The starting design is an antibody Fv that sits across the strands, loops and helical residues of a DUF5666 domain-containing protein from Ectothiorhodospiraceae.

Target sequence: MRGTVTLFNSEDGVAAVETEHGEFTVLGIMDDDAVAVGDIITGDLESLDYQVMNNETRGVSLSVYVEDTELPLEEAEQKLQ

Starting design: VH: QVQLQESGPGLVKPSETLSLTCTVSGFSIAFFDLHWVRQAPGKGLEWLGVIKKDGSTSYNTPFTSRLTISVDTSKNQFSLKLSSVTAADTAVYYCARELAMLFDHWGQGTLVTVSS VL: EIVLTQSPDFQSVTPKEKVTITCRASQSVGGYLHWYQQKPDQSPKLLIKHAAYRASGIPSRFSGSGSGTDFTLTINSLEAEDAATYYCQQSYTLPYTFGQGTKLEIK

Folding the sequences together gives this model.
């Protein structure tokens, strides 16, 4: 499954990824400098817990904790403030 | 900016109820799991409990009969009530937000002294 | 309940030296182990997330390692500002628990 990083809070290390279904996944990002807004992420964006995904834009693996899946935009925005 | 701030009486008499409020700004409490942690003077951190975004609560075992955590979404506040306090409940009390399994933001803490 | 036991309880350290703090869990917590730094009269500050990953803004002299039951926090070249108490914390299962703390002082 593929998604686009729509929001990123670098201080808290969290990102919101808009999936190809138009819903949002909130990720805790483990690695420094591993994402930016606009990056394309592939992985299981609809399952919770620890995962290794791919940042296709940067060509790197992405260690994440999936906090929430299938959120509406407004809830994802609240998580990323 | 994300901020949490504890408030309430700094002095509580033994056998009474300790009551604290955490006022938050920069986020809506409706979307986060919210915790209370305390620290007795010169001692370590002790997790007290959580109120989850779905409204359910979980309390540390020693406190299950005395502790209530609740939310007031309209005021963007959550609160702690600890009944039947003793001198052993003297501590700095922290509220904290959980995100991605982490306490990412903490309040400044408020000292509550239990003394007659 | 999962008990976290830190070692040492206290250490007085010369600047520039390497410091190692351990945290042992009474049962496996996987990677759900985090480290906090607390300076006097301050709230705890997230230092290492998920065993091995520095929180935003944390200097590279801090590192974490381990999984399961045995975890280590390392400060590779101690600075005076690192004088603090350090806590491990598990989020594998409720109730969440903290280690008893390790106090570092500067000689």
């Amino acid at each position: 499954m593929r998604g686009t990083v729509t929001l990123f809070n670098s201080e808290d290390g969290v990102a919101a990824v808009e999936t190809e279904h138009g819903e949002f996944t909130v990720l805790g990002i483990m690695d420094d400098d591993a994402v930016a807004v606009g990056d394309i992420i592939t992985g299981d964006l609809e399952s919770l817990d620890y995962q290794v995904m791919n940042n296709e834009t940067r060509g790197v693996s992405l260690s994440v904790y999936v906090e929430d899946t299938e959120l509406p935009l407004e809830e994802a925005e609240q998580k990323l403030q | 900016q994300v901020q949490l701030q504890e408030s309430g009486p700094g002095l509580v008499k033994p056998s009474e109820t300790l009551s604290l409020t955490c006022t938050v700004s920069g986020f809506s409490i409706a979307f986060f799991d919210l915790h209370w942690v305390r620290q007795a003077p010169g001692k370590g951190l002790e997790w007290l409990g959580v109120i989850k975004k779905d409204g359910s609560t979980s309390y540390n075992t020693p406190f299950t009969s005395r502790l209530t955590i609740s939310v007031d979404t309209s005021k963007n506040q959550f609160s702690l009530k600890l009944s039947s306090v003793t001198a052993a409940d003297t501590a700095v009390y922290y509220c904290a937000r959980e995100l991605a399994m982490l306490f990412d933001h903490w309040g400044q803490g408020t000292l509550v002294t239990v003394s007659s | 309940e999962i008990v976290l036991t830190q070692s040492p309880d206290f250490q007085s350290v010369t600047p520039k030296e390497k410091v190692t703090i351990t945290c042992r869990a009474s049962q496996s917590v996987g990677g759900y182990l985090h480290w906090y730094q607390q300076k006097p009269d301050q709230s705890p500050k997230l230092l290492i997330k998920h065993a091995a990953y520095r929180a935003s803004g944390i200097p590279s002299r801090f590192s974490g390692s381990g999984s399961g039951t045995d975890f280590t926090l390392t400060i590779n070249s101690l600075e005076a500002e690192d004088a603090a108490t350090y806590y491990c914390q598990q989020s594998y299962t409720l109730p969440y628990t903290f280690g008893q703390g390790t106090k570092l002082e500067i000689k």

Numbering is sequential along each chain. Heavy-chain CDR-H3 lies over target strand residues V14, Y65 and E67 and reaches loop residue D12. CDR-H1 rests against the target helix at E75, Q78 and K79, while CDR-H2 meets target D68. Light-chain residues gather around target M30 and Y50. All structures and outcomes are computed rather than measured, with each effect judged by a structure prediction model's score for the interface.

Step 1, light-chain K49->H + Y53->E, is inferior to the starting design by the score. Light-chain framework residue K49 hydrogen-bonds to the backbone of target I29 and touches M30, while Y53 in CDR-L2 covers target M30 and D31. The variant cannot be placed reliably, so its contacts are unknown. Histidine may fall short of that backbone, or target D31 may repel the glutamate.

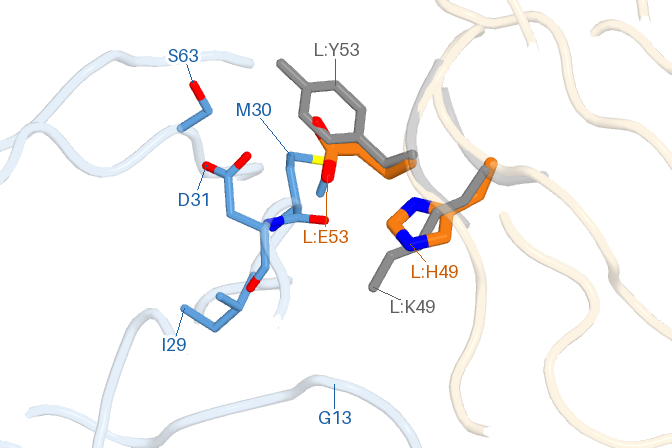
Light-chain K49->H + Y53->E laid onto the earlier pose near target I29, M30 and D31, with old side chains gray, new ones orange and target residues blue. Each close-up shows one of several predicted models, with close polar atoms joined by dashes; only those that persist from model to model count as bonds in the text.

Step 2, heavy-chain M101->F + light-chain Y32->N, scores about level and is not kept. In CDR-H3, phenylalanine retains methionine's contact with target Y65 and adds E67. In CDR-L1, asparagine still touches target Y50 and makes a backbone hydrogen bond with it, but gives up tyrosine's contacts with D49 and Y65. Among other shifts, heavy-chain R97 loses its salt bridge to target D12, so gains and losses may cancel.

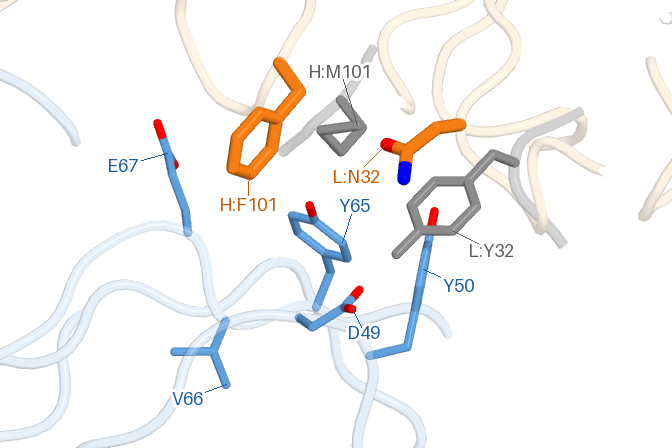
Heavy-chain M101->F + light-chain Y32->N with target D49, Y50, Y65 and E67.

Step 3 makes the single swap heavy-chain K53->Y, and the result is far inferior by the score. This CDR-H2 lysine forms a salt bridge with target D68, although it also lies near the like charge of target K79. The tyrosine variant has no dependable modelled position. A plausible reading is that this charged patch prefers a partner able to form an ion pair.

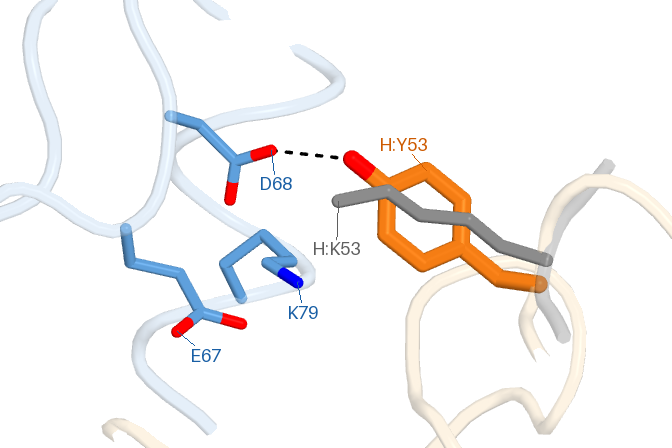
Heavy-chain K53->Y beside target E67, D68 and K79.

In step 4, heavy-chain F31->H leaves the score essentially unchanged, and the starting design remains the running best. Both rings lie against target E75 and Q78, with a backbone hydrogen bond to K79, and histidine also leans on K79. This CDR-H1 site apparently accepts a more polar ring.

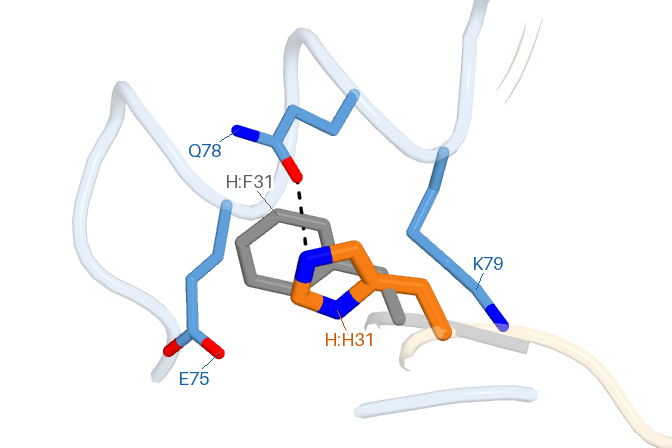
Heavy-chain F31->H against target E75, Q78 and K79.

Step 5 pairs heavy-chain F31->I + L99->Y and comes out inferior. Beforehand, the phenylalanine meets the target helix and the CDR-H3 leucine rests on target V14 and E67. Afterward, the placement is too uncertain to read. Either losing the flat ring or putting a bulkier residue over the strands could be responsible.

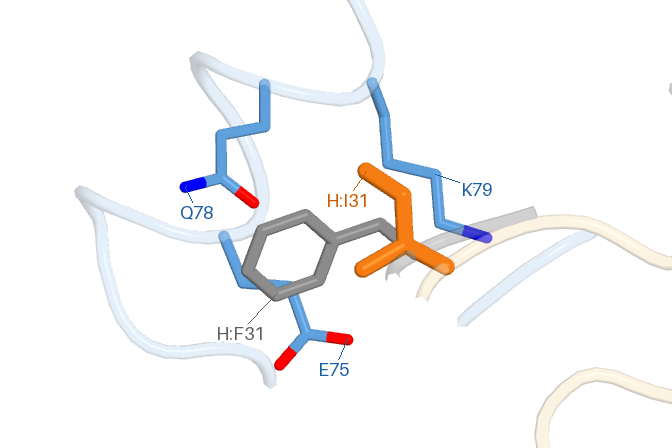
Heavy-chain F31->I near target E75, Q78 and K79.

Step 6, heavy-chain L99->W + light-chain Y53->H, roughly ties the running best and is set aside. Tryptophan keeps target V14 and E67 and extends to V26, so there is room for a large ring. Histidine stays on target M30 and hydrogen-bonds to D31 and Y50. Heavy-chain R97 and H105 both lose their bonds to target D12, however, which may offset the gains.

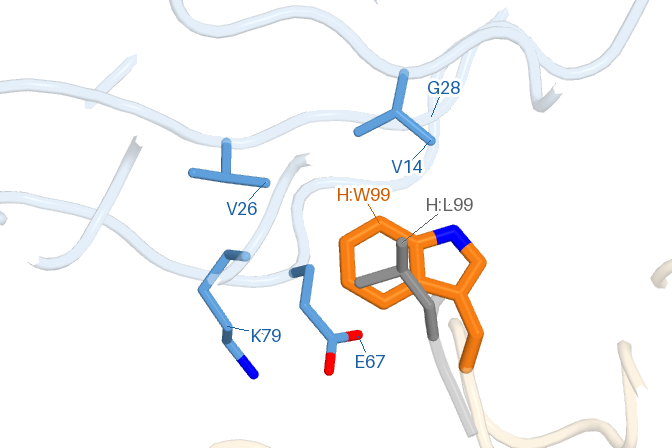
Heavy-chain L99->W among target V14, V26 and E67.

With step 7, heavy-chain M101->R + light-chain G31->L, the design is far superior by the score and becomes the running best. Arginine lies along target Y65, as methionine did. The CDR-L1 leucine keeps glycine's backbone hydrogen bond to target Y50 and adds nonpolar contact with that residue. Covering the tyrosine may help, and arginine's positive charge could suit an aromatic neighbor on an acidic target, but neither swap can be credited alone.

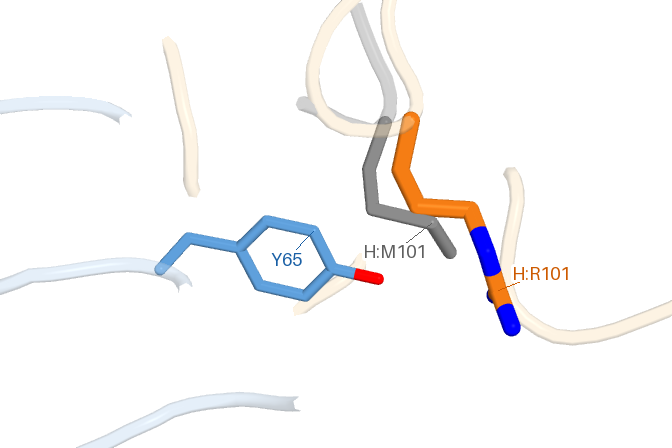
Heavy-chain M101->R next to target Y65.

Step 8 adds light-chain Y53->F to this new running best, makes no real difference to the score and is dropped. Phenylalanine covers target M30 and D31 just as tyrosine does, suggesting that the hydroxyl contributes little. Elsewhere, heavy-chain F32 loses touch with target Q78.

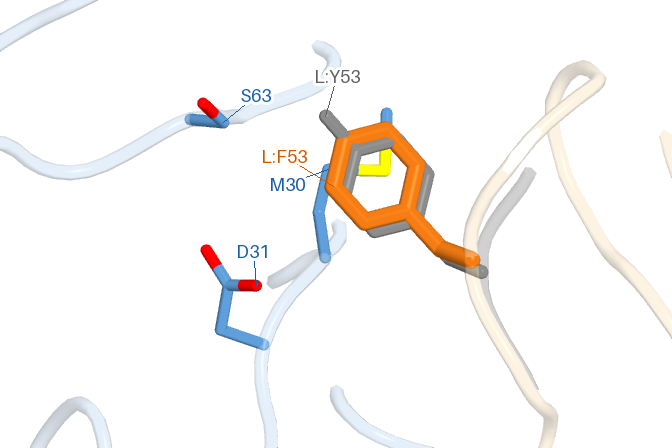
Light-chain Y53->F with target M30, D31 and S63.

By the score, step 9, heavy-chain F31->N + L99->M, is inferior. Methionine reproduces leucine's contacts with target V14 and E67. Asparagine preserves the backbone hydrogen bond to target K79 but no longer covers E75 and Q78, and neighboring heavy-chain F32 also leaves Q78. Thinner contact with the helix seems the likelier cause, though the swaps are not separated.

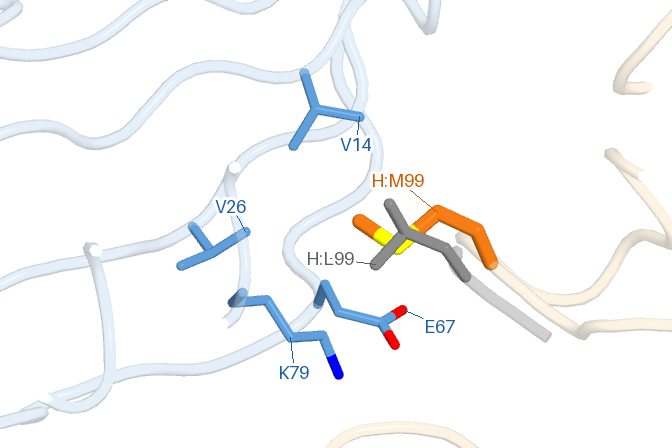
Heavy-chain L99->M near target V14, V26 and E67.

Step 10 combines heavy-chain L99->I + light-chain Y32->F, giving a design inferior to the running best. Isoleucine still meets target V14 and E67, and phenylalanine still meets target Y50 and Y65. The tyrosine's hydrogen bond to target D49 disappears, but it also does so in step 2 without a net penalty. Isoleucine's branching close to the backbone may therefore share the blame.

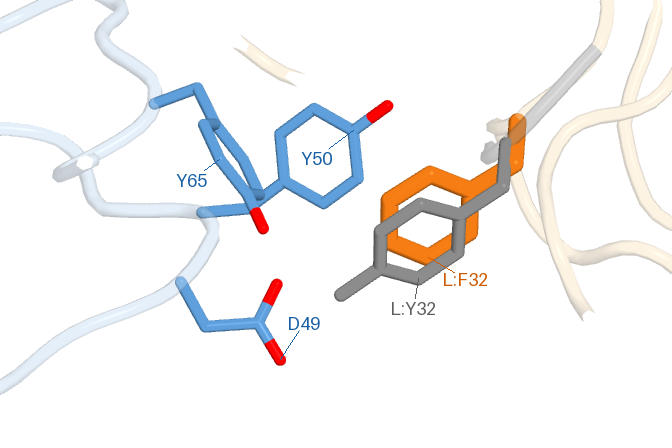
Light-chain Y32->F beside target D49, Y50 and Y65.

Step 11, heavy-chain K53->Y + A100->F, proves inferior by the score. Tyrosine gives up the salt bridge and only grazes target D68 and K79. Phenylalanine keeps alanine's backbone hydrogen bond to target E67 and its contact with Y65, while spreading onto V14, L27 and G28. Meanwhile, heavy-chain L99 leaves target V14, and light-chain L31 loses its hydrogen bond to target Y50. Since the tyrosine is harmful alone in step 3, the phenylalanine need not be at fault.

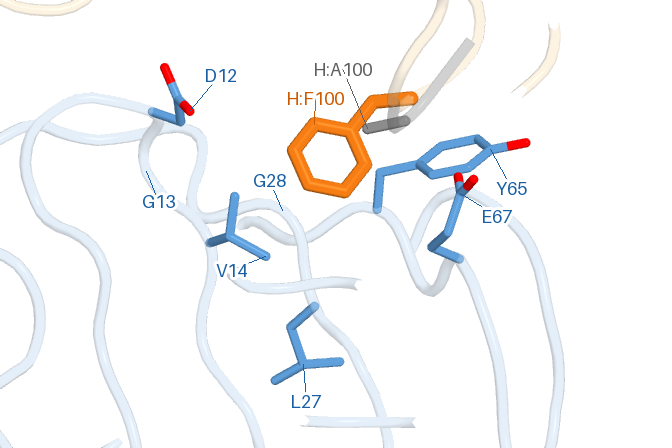
Heavy-chain A100->F among target V14, L27, G28, Y65 and E67.

In step 12, heavy-chain F31->Y is superior by the score and is carried forward. Tyrosine makes the same contacts as phenylalanine, lying against target E75 and Q78 with a backbone hydrogen bond to K79. The gain belongs to this swap, but the contacts do not explain it. A hydroxyl-bearing ring may simply suit this polar helix surface.

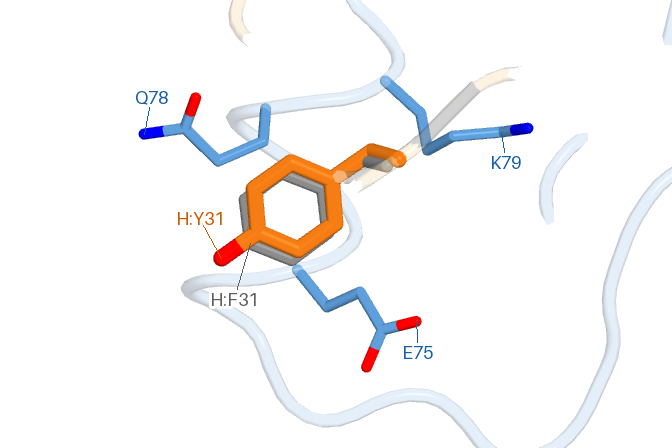
Heavy-chain F31->Y against target E75, Q78 and K79.

Step 13 brings light-chain K49->W + S56->K and is far inferior to the running best. Before the swaps, the framework lysine engages target M30 and the backbone of I29, and the CDR-L2 serine touches target E11. The prediction gives no trustworthy arrangement for the variant. As in step 1, replacing light-chain K49 accompanies a decline, though a second swap clouds both cases.

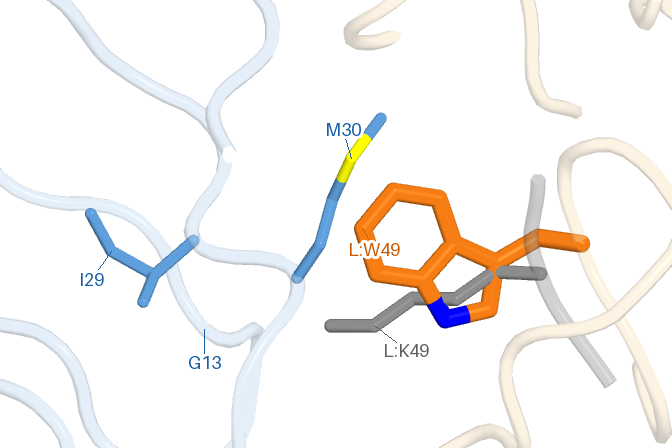
Light-chain K49->W near target G13, I29 and M30.

The score rates step 14, heavy-chain Y31->L + light-chain H50->R, far inferior. Leucine retains tyrosine's helix contacts. The CDR-L2 histidine nestles among target M30, Y50 and Y65 and hydrogen-bonds to Y50, whereas arginine merely brushes target D12, G13 and I29. The binder shifts, and although heavy-chain K53 gains bonds to target E67, heavy-chain R97 and H105 lose theirs to target D12. This points toward the loss of histidine without isolating it.

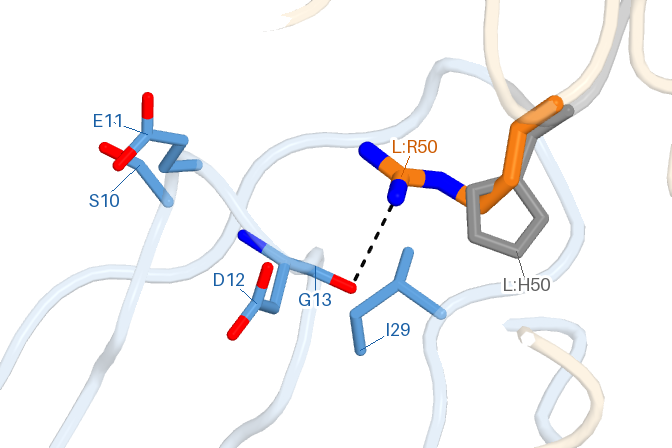
Light-chain H50->R near target D12, G13 and I29, with the old binder laid onto the new pose.

Step 15, heavy-chain K53->E + D104->N, is superior by the score and becomes the running best. Glutamate trades lysine's salt bridge with target D68 for one with K79, despite lying near acidic D68 and E75. In CDR-H3, asparagine removes a negative charge beside target D12 and hydrogen-bonds to its backbone. Heavy-chain R97 gains a bond to the backbone of target Q81, while heavy-chain Y31 loses its bond to target K79. Relief of repulsion is a plausible explanation, but the separate effects are unknown.

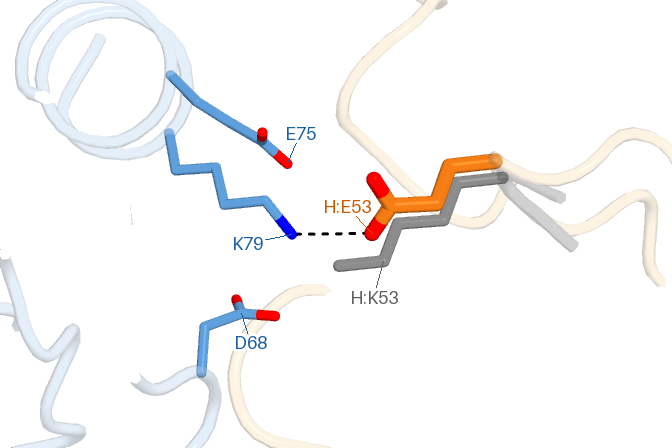
Heavy-chain K53->E with target D68, E75 and K79.

The overall best carries heavy-chain F31->Y + K53->E + M101->R + D104->N and light-chain G31->L. It is far superior to the start by the score, and its interface is predicted with confidence.

Final design: VH: QVQLQESGPGLVKPSETLSLTCTVSGFSIAYFDLHWVRQAPGKGLEWLGVIKEDGSTSYNTPFTSRLTISVDTSKNQFSLKLSSVTAADTAVYYCARELARLFNHWGQGTLVTVSS VL: EIVLTQSPDFQSVTPKEKVTITCRASQSVGLYLHWYQQKPDQSPKLLIKHAAYRASGIPSRFSGSGSGTDFTLTINSLEAEDAATYYCQQSYTLPYTFGQGTKLEIK

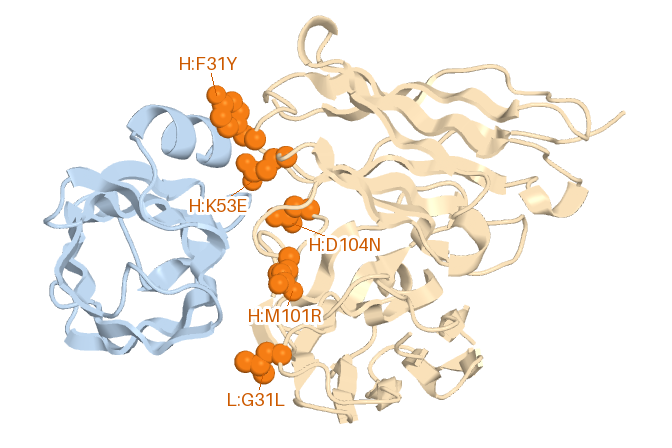
The whole final complex, with the target pale blue, the binder pale orange and side chains that differ from the start as orange spheres.

The predictions favor a binder that covers target M30, Y50 and Y65, using light-chain Y32 and H50, a ring at light-chain 53, and the jointly introduced light-chain L31 and heavy-chain R101. Against the target helix they favor an aromatic residue at heavy-chain 31, with tyrosine the best of those tried. Over target V14 and E67, leucine serves at heavy-chain 99, and tryptophan appears tolerated.

Around target D12, the favored arrangement is a salt bridge from heavy-chain R97, a hydrogen bond from heavy-chain H105 and a neutral amide at heavy-chain 104. Heavy-chain 53 appears to need a charge that pairs with target D68 or K79, and tyrosine there is the clearest thing to avoid. On the weaker evidence of paired swaps, the predictions also discourage replacing light-chain K49 or H50, or removing the ring at heavy-chain 31.